A binder for this site on bacterial D-alanine--poly(phosphoribitol) ligase subunit 2 faces a mixed chemical problem. Flexible, greasy methionines lie beside acidic side chains and exposed backbone, so it must cover a nonpolar surface without stranding polar groups away from water. Our binder is an antibody Fv. Every structure and every effect on binding described here comes from a prediction model, not from the bench.

Target sequence: MTIETQLISYFKDTLDADVAAGTPLIEQGIIDSMGVMELITFIEQAFGVEFDMDDMTAEKLGTVTAISRLIISKRGEA

Starting Fv: VH: QLQLQESGPGLVKPSETLTLTCTVSGGSISAGGTFWVWIRQPPGKGLEWIGHIFYTRKTFKNPSLKSRVTVSVDTSKNQFSLKLNSVAATDTALYYCARIRGGGGGELSVIWGQGTLVTVSS VL: QSALTQPASVSGSPGQSITISCTGTSSDDVLWRSVSWYQQHPGKAPELMIYKVTNRPSGVSDRFSGSKSGNTASLTISGLQAEDEADYYCSSLTLGTHIVFGGGTKLTVL

Predicted structure:
Amino acid sequence: MTIETQLISYFKDTLDADVAAGTPLIEQGIIDSMGVMELITFIEQAFGVEFDMDDMTAEKLGTVTAISRLIISKRGEA
Amino acid sequence: QLQLQESGPGLVKPSETLTLTCTVSGGSISAGGTFWVWIRQPPGKGLEWIGHIFYTRKTFKNPSLKSRVTVSVDTSKNQFSLKLNSVAATDTALYYCARIRGGGGGELSVIWGQGTLVTVSS
Amino acid sequence: QSALTQPASVSGSPGQSITISCTGTSSDDVLWRSVSWYQQHPGKAPELMIYKVTNRPSGVSDRFSGSKSGNTASLTISGLQAEDEADYYCSSLTLGTHIVFGGGTKLTVL
Repeated sequence: MTIETQLISYFKDTLDADVAAGTPLIEQGIIDSMGVMELITFIEQAFGVEFDMDDMTAEKLGTVTAISRLIISKRGEA
Repeated sequence: QLQLQESGPGLVKPSETLTLTCTVSGGSISAGGTFWVWIRQPPGKGLEWIGHIFYTRKTFKNPSLKSRVTVSVDTSKNQFSLKLNSVAATDTALYYCARIRGGGGGELSVIWGQGTLVTVSS
Repeated sequence: QSALTQPASVSGSPGQSITISCTGTSSDDVLWRSVSWYQQHPGKAPELMIYKVTNRPSGVSDRFSGSKSGNTASLTISGLQAEDEADYYCSSLTLGTHIVFGGGTKLTVL
């Protein structure tokens, strides 16, 4: 499974939300502040990466595509 | 039933370090989706967030206090702690520990300790 | 530097409805979708009354309701009672990195 596919499945399975890679997650109310922390928990466990304070921005977390790019970047740094 | 209890000194001298500990009973400090939080309230004033730690050990601090604040967890004792360096009279407050849990699809739960008064005085 | 501004005080008579506002300059929609409201009686810890703008925890009276419009969240208390006299705080957990509290509003029941 691709990173984007796993993230889309997460939103469907956890939030009953049908999202595309470019869906604006924050503006459409799909994730909120508590939801972001739950999402990060899933990502760290599923992809073996670690998020820091600089990752916690609307720009980096606002779409499945943006989140996927961040995960790929962190795997490359490891 | 989850309970939180603050412990620490009631009086601290200016320029010293304030250390407070919150003991968690009836639940695990490692529980998922959980923030362990320090909040204070100066006498007659509003609530001010100090800092918190997510269950994965990630910490976040109020930018206005940032360099003076350390938050930490001791999982073997089921406790989390606050250190506030270089205290001044303006740090006199009622200090609360709290747990914030939930957010996914469930109800938000917030549990507060009873609070402990810390006075900064010579 | 509170990002959330509340009136210092509001008042009402028993049986009336009152509204407490919580206004900010942030356009961050996550903040405005995650607003909570706390009630604090003197000498007690705060108690959660509303979360995620409109939701009541179990045990909270349906006289308490929440809403938002633009950069303003509101707490409405209907059928005002003497025991509603307390301080009220809005709050938000901004993307898991900050907990922001409003400055607090003292509600007086006349």

Numbering runs sequentially along each chain. Binder residues are labelled heavy-chain or light-chain, and numbered residues without a label belong to the target. Each mutant is built on and compared with the parent, meaning the best design so far.

At the start, heavy-chain Phe35, Phe54 and Phe60 gather around the target's helical Met37, with Met34 and Met53 also covered. Light-chain Leu93 and Leu95 make backbone hydrogen bonds to Ser33.

The heavy-chain K58R mutant's predicted affinity for the target is maintained. In CDR-H2, the lysine forms salt bridges with Glu44 and Glu50, rests against Phe51 and hydrogen-bonds to its backbone. Arginine keeps only the Glu44 bridge, which suggests that a positive charge here may matter more than lysine's exact fit. The parent keeps lysine.

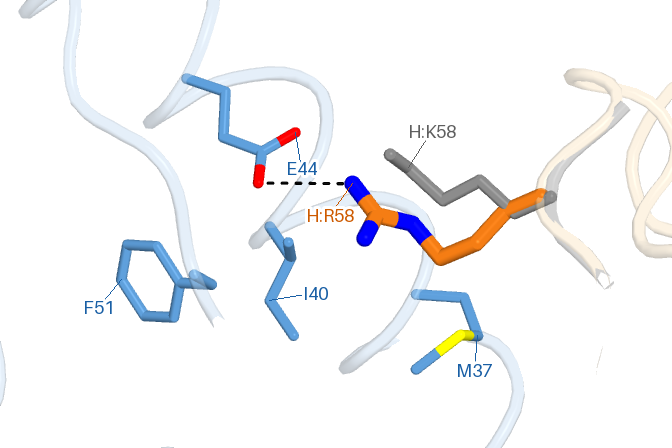
Heavy-chain K58R near Met37, Ile40, Glu44 and Phe51, with the old binder laid onto the new pose, the old side chain gray, the new one orange and target residues blue. Throughout, dashed lines are the polar contacts of just the one model drawn; the text follows the consensus of the predictions, so the two can differ.

Put simply, light-chain K52R is predicted to leave the binder sticking just as before. The CDR-L2 lysine pairs with Asp32, whereas arginine only grazes it. That salt bridge may be worth little on balance, as is common when water competes for the charges. The edit is not kept.

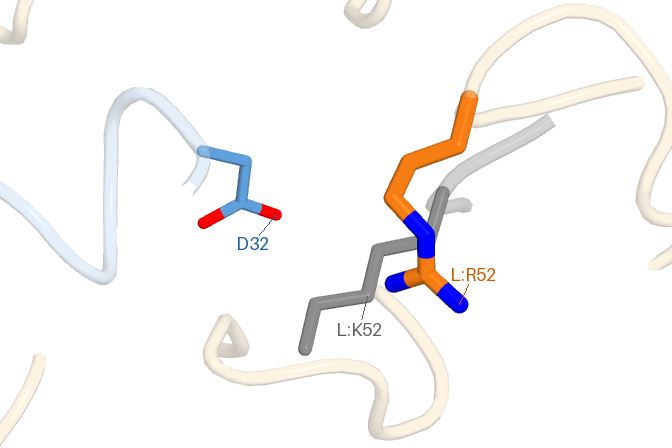
Light-chain K52R beside the target's Asp32.

Relative to the parent, heavy-chain G104H strengthens the modelled association. The CDR-H3 glycine brushes Leu15, and the histidine has no consistent partner, so the contacts do not explain the gain. Replacing glycine might restrain a floppy loop, but that is conjecture. This mutant becomes the parent.

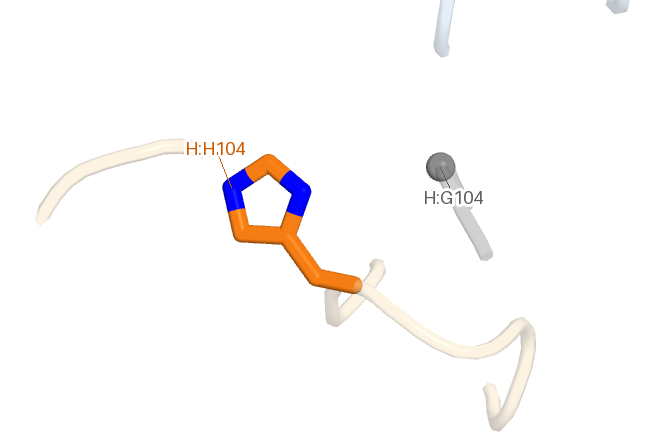
Heavy-chain G104H, with the old binder laid onto the new pose and no target residue near enough to draw.

The sequence containing heavy-chain F54I/K58V/F60S is predicted to bind more loosely. Within CDR-H2, isoleucine still meets Met37, but valine gives up lysine's hold on Ile40, Glu44 and Phe51. Serine hardly reaches Met53, where the ring lay against both Met37 and Met53. New contacts elsewhere, including a bridge from heavy-chain Arg57 to Glu44, apparently do not compensate. Lost charge and lost nonpolar cover are both plausible causes, and the parent stands.

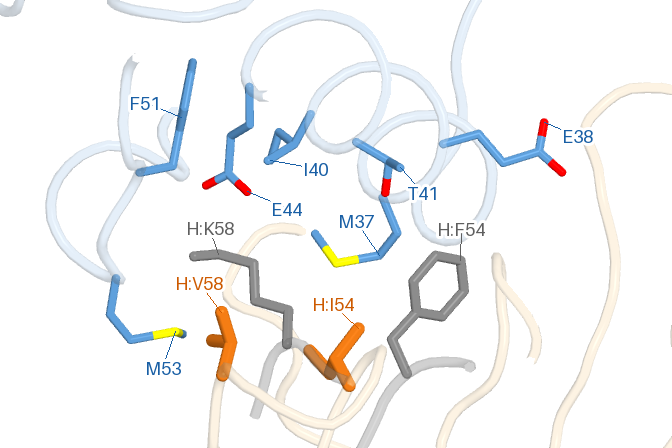
Heavy-chain K58V and F54I, with target residues including Met37, Glu44 and Phe51.

The binder bearing heavy-chain Y55L/F60L and light-chain R33A is expected to stick worse than the parent. The tyrosine, which hydrogen-bonds to Glu38 in this parent, gives way to a leucine with only glancing contacts. Heavy-chain Leu60 keeps Met53 but loses Met37. In CDR-L1, alanine gives up arginine's packing and hydrogen bonds to the backbone at Ile26 and Glu27. The pose also shifts, so no single edit can be blamed, and none is carried forward.

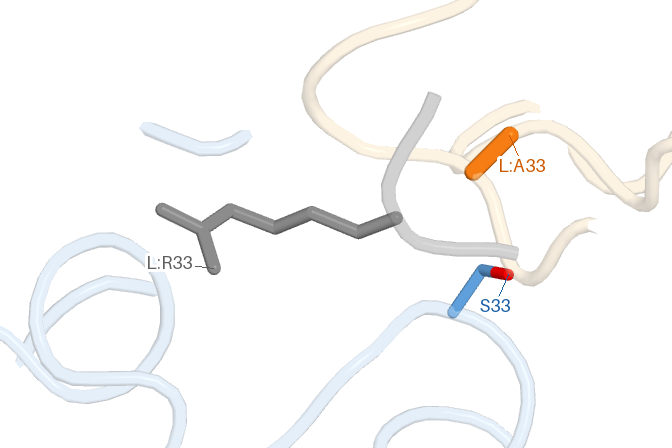
Light-chain R33A near Ser33, with the old binder superimposed on the new pose.

Light-chain R33Y behaves in the model as a binder equivalent to the parent. Tyrosine lies against Ile26 and Glu27 without arginine's hydrogen bonds to their backbone. Those bonds therefore seem dispensable when packing remains, although new packing elsewhere, such as light-chain Val30 on Ala58, may offset their loss. Arginine stays.

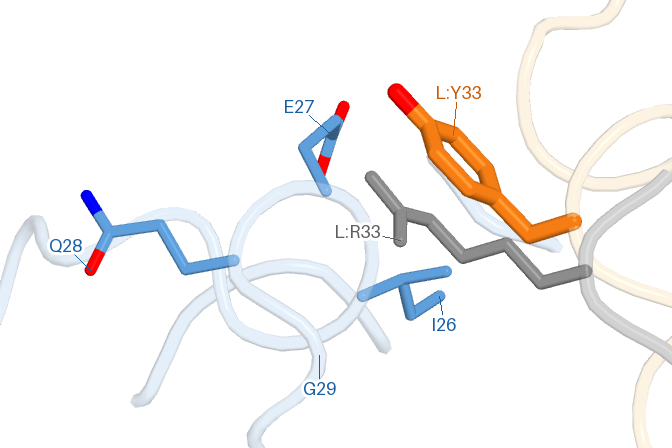
Light-chain R33Y beside Ile26, Glu27, Gln28 and Gly29.

With heavy-chain F54Y/Y55L and light-chain S34E, predicted affinity increases greatly. The new tyrosine keeps a ring on Met37, while the leucine lets go of Glu38 and finds no steady partner. In CDR-L1, a serine that scarcely reached Ser33 becomes a glutamate that fits against Asp32 and Ser33 and hydrogen-bonds to the latter's side chain and backbone. The backbone of light-chain Gly96 now bonds to Ser33 too.

A carboxylate near Asp32 ought to be repelled. However, Ser33 begins a helix, where free backbone NH groups often welcome a negative charge, and this may outweigh the repulsion. The mutant alone cannot apportion credit, and all three edits pass into the new parent.

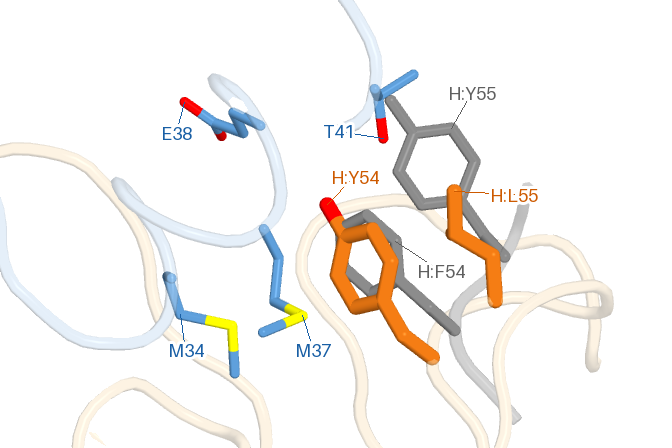
Heavy-chain F54Y and Y55L near Met34, Met37, Glu38 and Thr41.

Heavy-chain I100F with light-chain G96H, put simply, makes the modelled binder stick far less tightly. In CDR-H3, phenylalanine only skims Met34, as isoleucine did. In CDR-L3, histidine lies against Met53 and Met56 and bonds to their backbone, but the backbone bonds from light-chain positions 95 and 96 to Ser33 disappear. Glycine may permit a loop shape that Ser33 requires, or the phenylalanine may crowd its neighbours. Both edits are dropped.

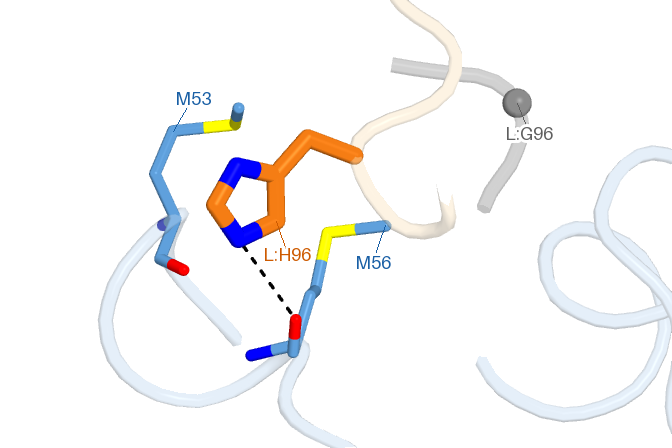
Light-chain G96H near Met53 and Met56, with the old binder laid onto the new pose.

Relative to the parent, heavy-chain F35I/K58P greatly weakens the computed association. The CDR-H1 phenylalanine spans Met34 and Met37, but isoleucine reaches only Met34. Proline loses lysine's contacts with Glu44, Phe51 and Met56, and its ring may also strain the backbone. Either change could be costly, and neither is kept.

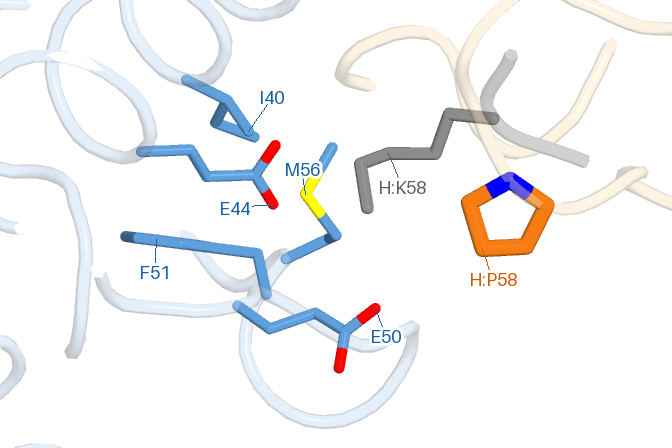
Heavy-chain K58P with Ile40, Glu44, Glu50, Phe51 and Met56.

The sequence containing heavy-chain G33H binds with unchanged predicted tightness. This CDR-H1 glycine is in marginal contact with Met34, while histidine leans on Glu38 and hydrogen-bonds to it. The bond may simply replace one that Glu38 made with water, so an added contact need not be a net gain. The parent is unchanged.

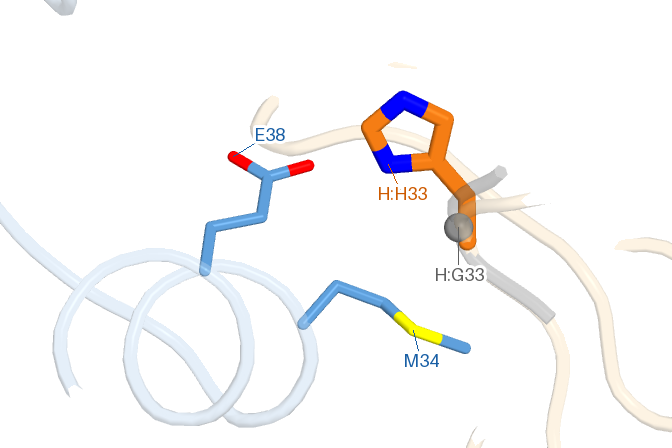
Heavy-chain G33H near Met34 and Glu38.

The binder bearing heavy-chain F35P/K58L and light-chain L95K is predicted to stick worse than the parent. It adopts a different pose. Heavy-chain position 35 leaves Met34 and Met37 for Met53, and heavy-chain position 58 moves from around Glu44 to Ile26, Asp32, Ser33 and Val36. Light-chain position 95 travels the opposite way, its new lysine bridging to Glu44. Relocating a positive charge may encourage this rearrangement, though losing the aromatic ring could contribute. The edits are set aside.

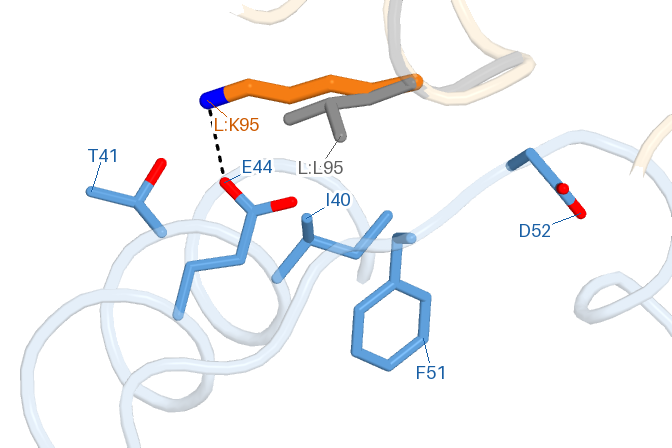
Light-chain L95K with target residues including Ile40, Glu44 and Phe51, the old binder superimposed on the new pose.

Heavy-chain Y54V/R101H/H104R behaves in the model as a compromised binder. Valine still touches Met37, and heavy-chain position 101 merely grazes Met34 before and after. Arginine loses the packing on Leu15 that heavy-chain His104 has in this parent, and light-chain contacts with Ile26 and Val36 also lapse. Thinner packing is a reasonable inference, but the edits cannot be separated. We keep the parent.

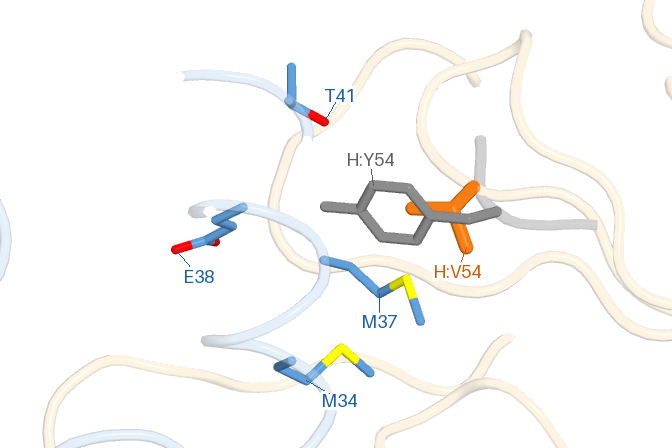
Heavy-chain Y54V near Met34, Met37, Glu38 and Thr41.

For heavy-chain K58R with light-chain L93S/T97I, computed affinity decreases. Arginine retains Glu44 and Met56 but loses the bond to the Phe51 backbone. In CDR-L3, serine hydrogen-bonds to Ser33 without leucine's packing, and isoleucine adds Met53 to threonine's contact with Met56, while light-chain His98 loses Met53. Because heavy-chain K58R alone was neutral in an earlier parent, suspicion leans toward the light-chain edits. None is retained.

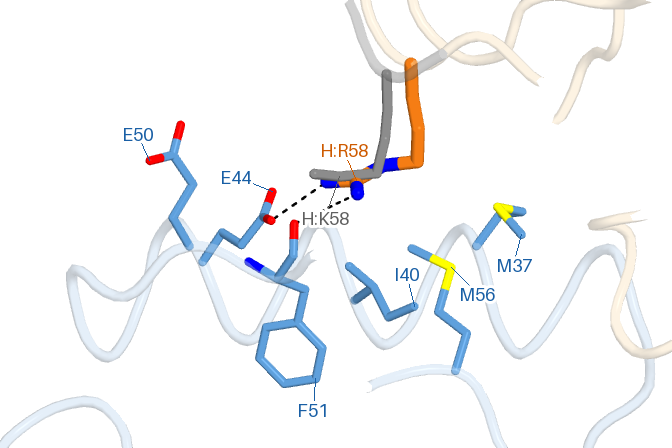
Heavy-chain K58R with target residues including Glu44, Phe51 and Met56.

Put simply, heavy-chain L55Y is predicted to make the binder stick less tightly. Leucine has no stable target contact, whereas the restored tyrosine packs against Glu38 and hydrogen-bonds to it, and heavy-chain Tyr54 gains a bond there too. This reversal isolates leucine as the preferred residue in this background, so it stays. The contacts alone do not explain why, though stripping water from Glu38 may cost more than the bonds repay.

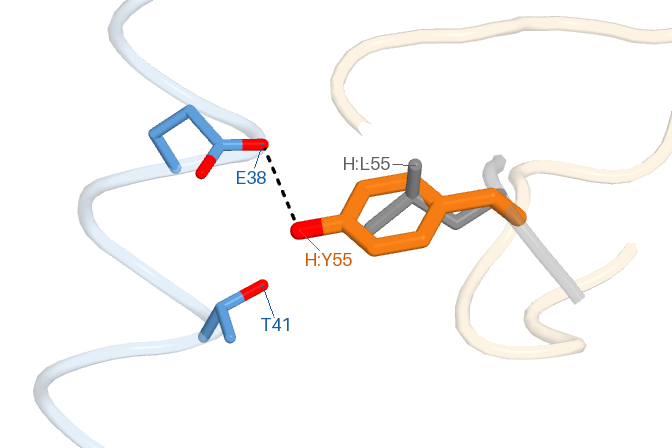
Heavy-chain L55Y beside Glu38 and Thr41.

Relative to the parent, heavy-chain G103T with light-chain T94Y strengthens the predicted association. The CDR-H3 threonine lightly touches Asp32, Met34 and Glu38, where glycine had no lasting contact, and the CDR-L3 tyrosine only brushes Ser33, like its predecessor. The clearer change is at heavy-chain His104, which now rests on Ile31 and hydrogen-bonds to Asp32 and the Ile30 backbone. The benefit may thus be indirect, with either edit helping to position CDR-H3. Both are kept.

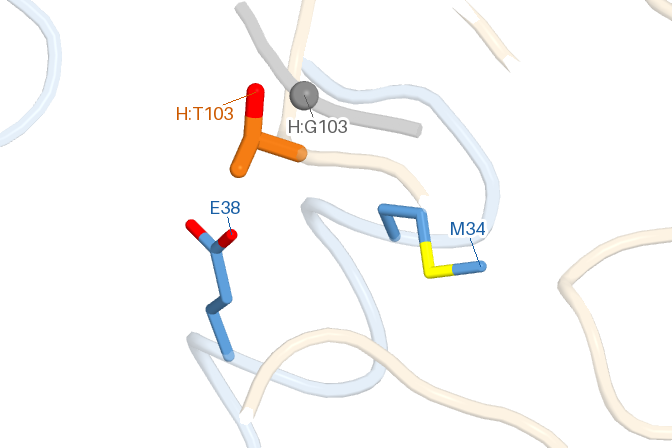
Heavy-chain G103T near Met34 and Glu38.

This mutant is the best of the series and is predicted to bind far better than the start, with a confidently modelled interface. It carries heavy-chain F54Y/Y55L/G103T/G104H and light-chain S34E/T94Y.

Final Fv: VH: QLQLQESGPGLVKPSETLTLTCTVSGGSISAGGTFWVWIRQPPGKGLEWIGHIYLTRKTFKNPSLKSRVTVSVDTSKNQFSLKLNSVAATDTALYYCARIRGTHGGELSVIWGQGTLVTVSS VL: QSALTQPASVSGSPGQSITISCTGTSSDDVLWREVSWYQQHPGKAPELMIYKVTNRPSGVSDRFSGSKSGNTASLTISGLQAEDEADYYCSSLYLGTHIVFGGGTKLTVL

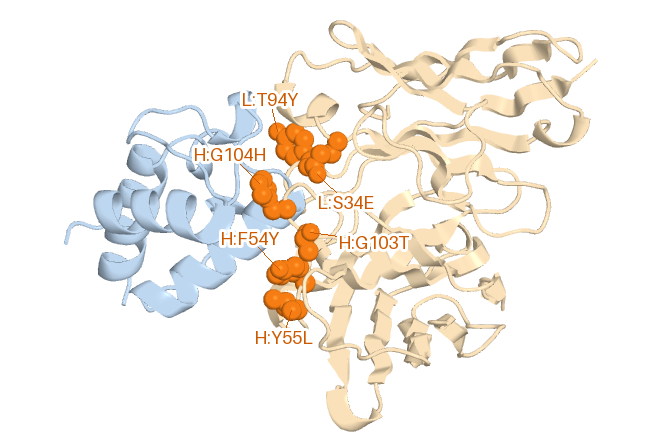
The whole final complex, with the target pale blue, the binder pale orange and side chains that differ from the start as orange spheres.

Against this target, the predictions favor aromatic cover for the methionines, supplied by heavy-chain positions 35, 54 and 60 over Met34, Met37, Met53 and Met56. They also favor a positive side chain at heavy-chain position 58, facing Glu44. Around Ser33 they favor a snug hydrogen-bonding pocket of light-chain Glu34, Leu93, Leu95 and Gly96. Most of these preferences rest on grouped edits and are less certain individually. Single edits support histidine over glycine at heavy-chain position 104 and leucine over tyrosine at heavy-chain position 55, while heavy-chain Thr103 and light-chain Tyr94 are favored as a pair. Light-chain position 33 accepts arginine or tyrosine against Ile26 and Glu27.

The predictions argue against combinations that shrink the aromatic side chains, remove the charge facing Glu44, put proline at heavy-chain contact positions or disturb CDR-L3 around Ser33. They also give little reason to chase side-chain hydrogen bonds to Glu38, since the single edits that add them leave modelled binding unchanged or weaker.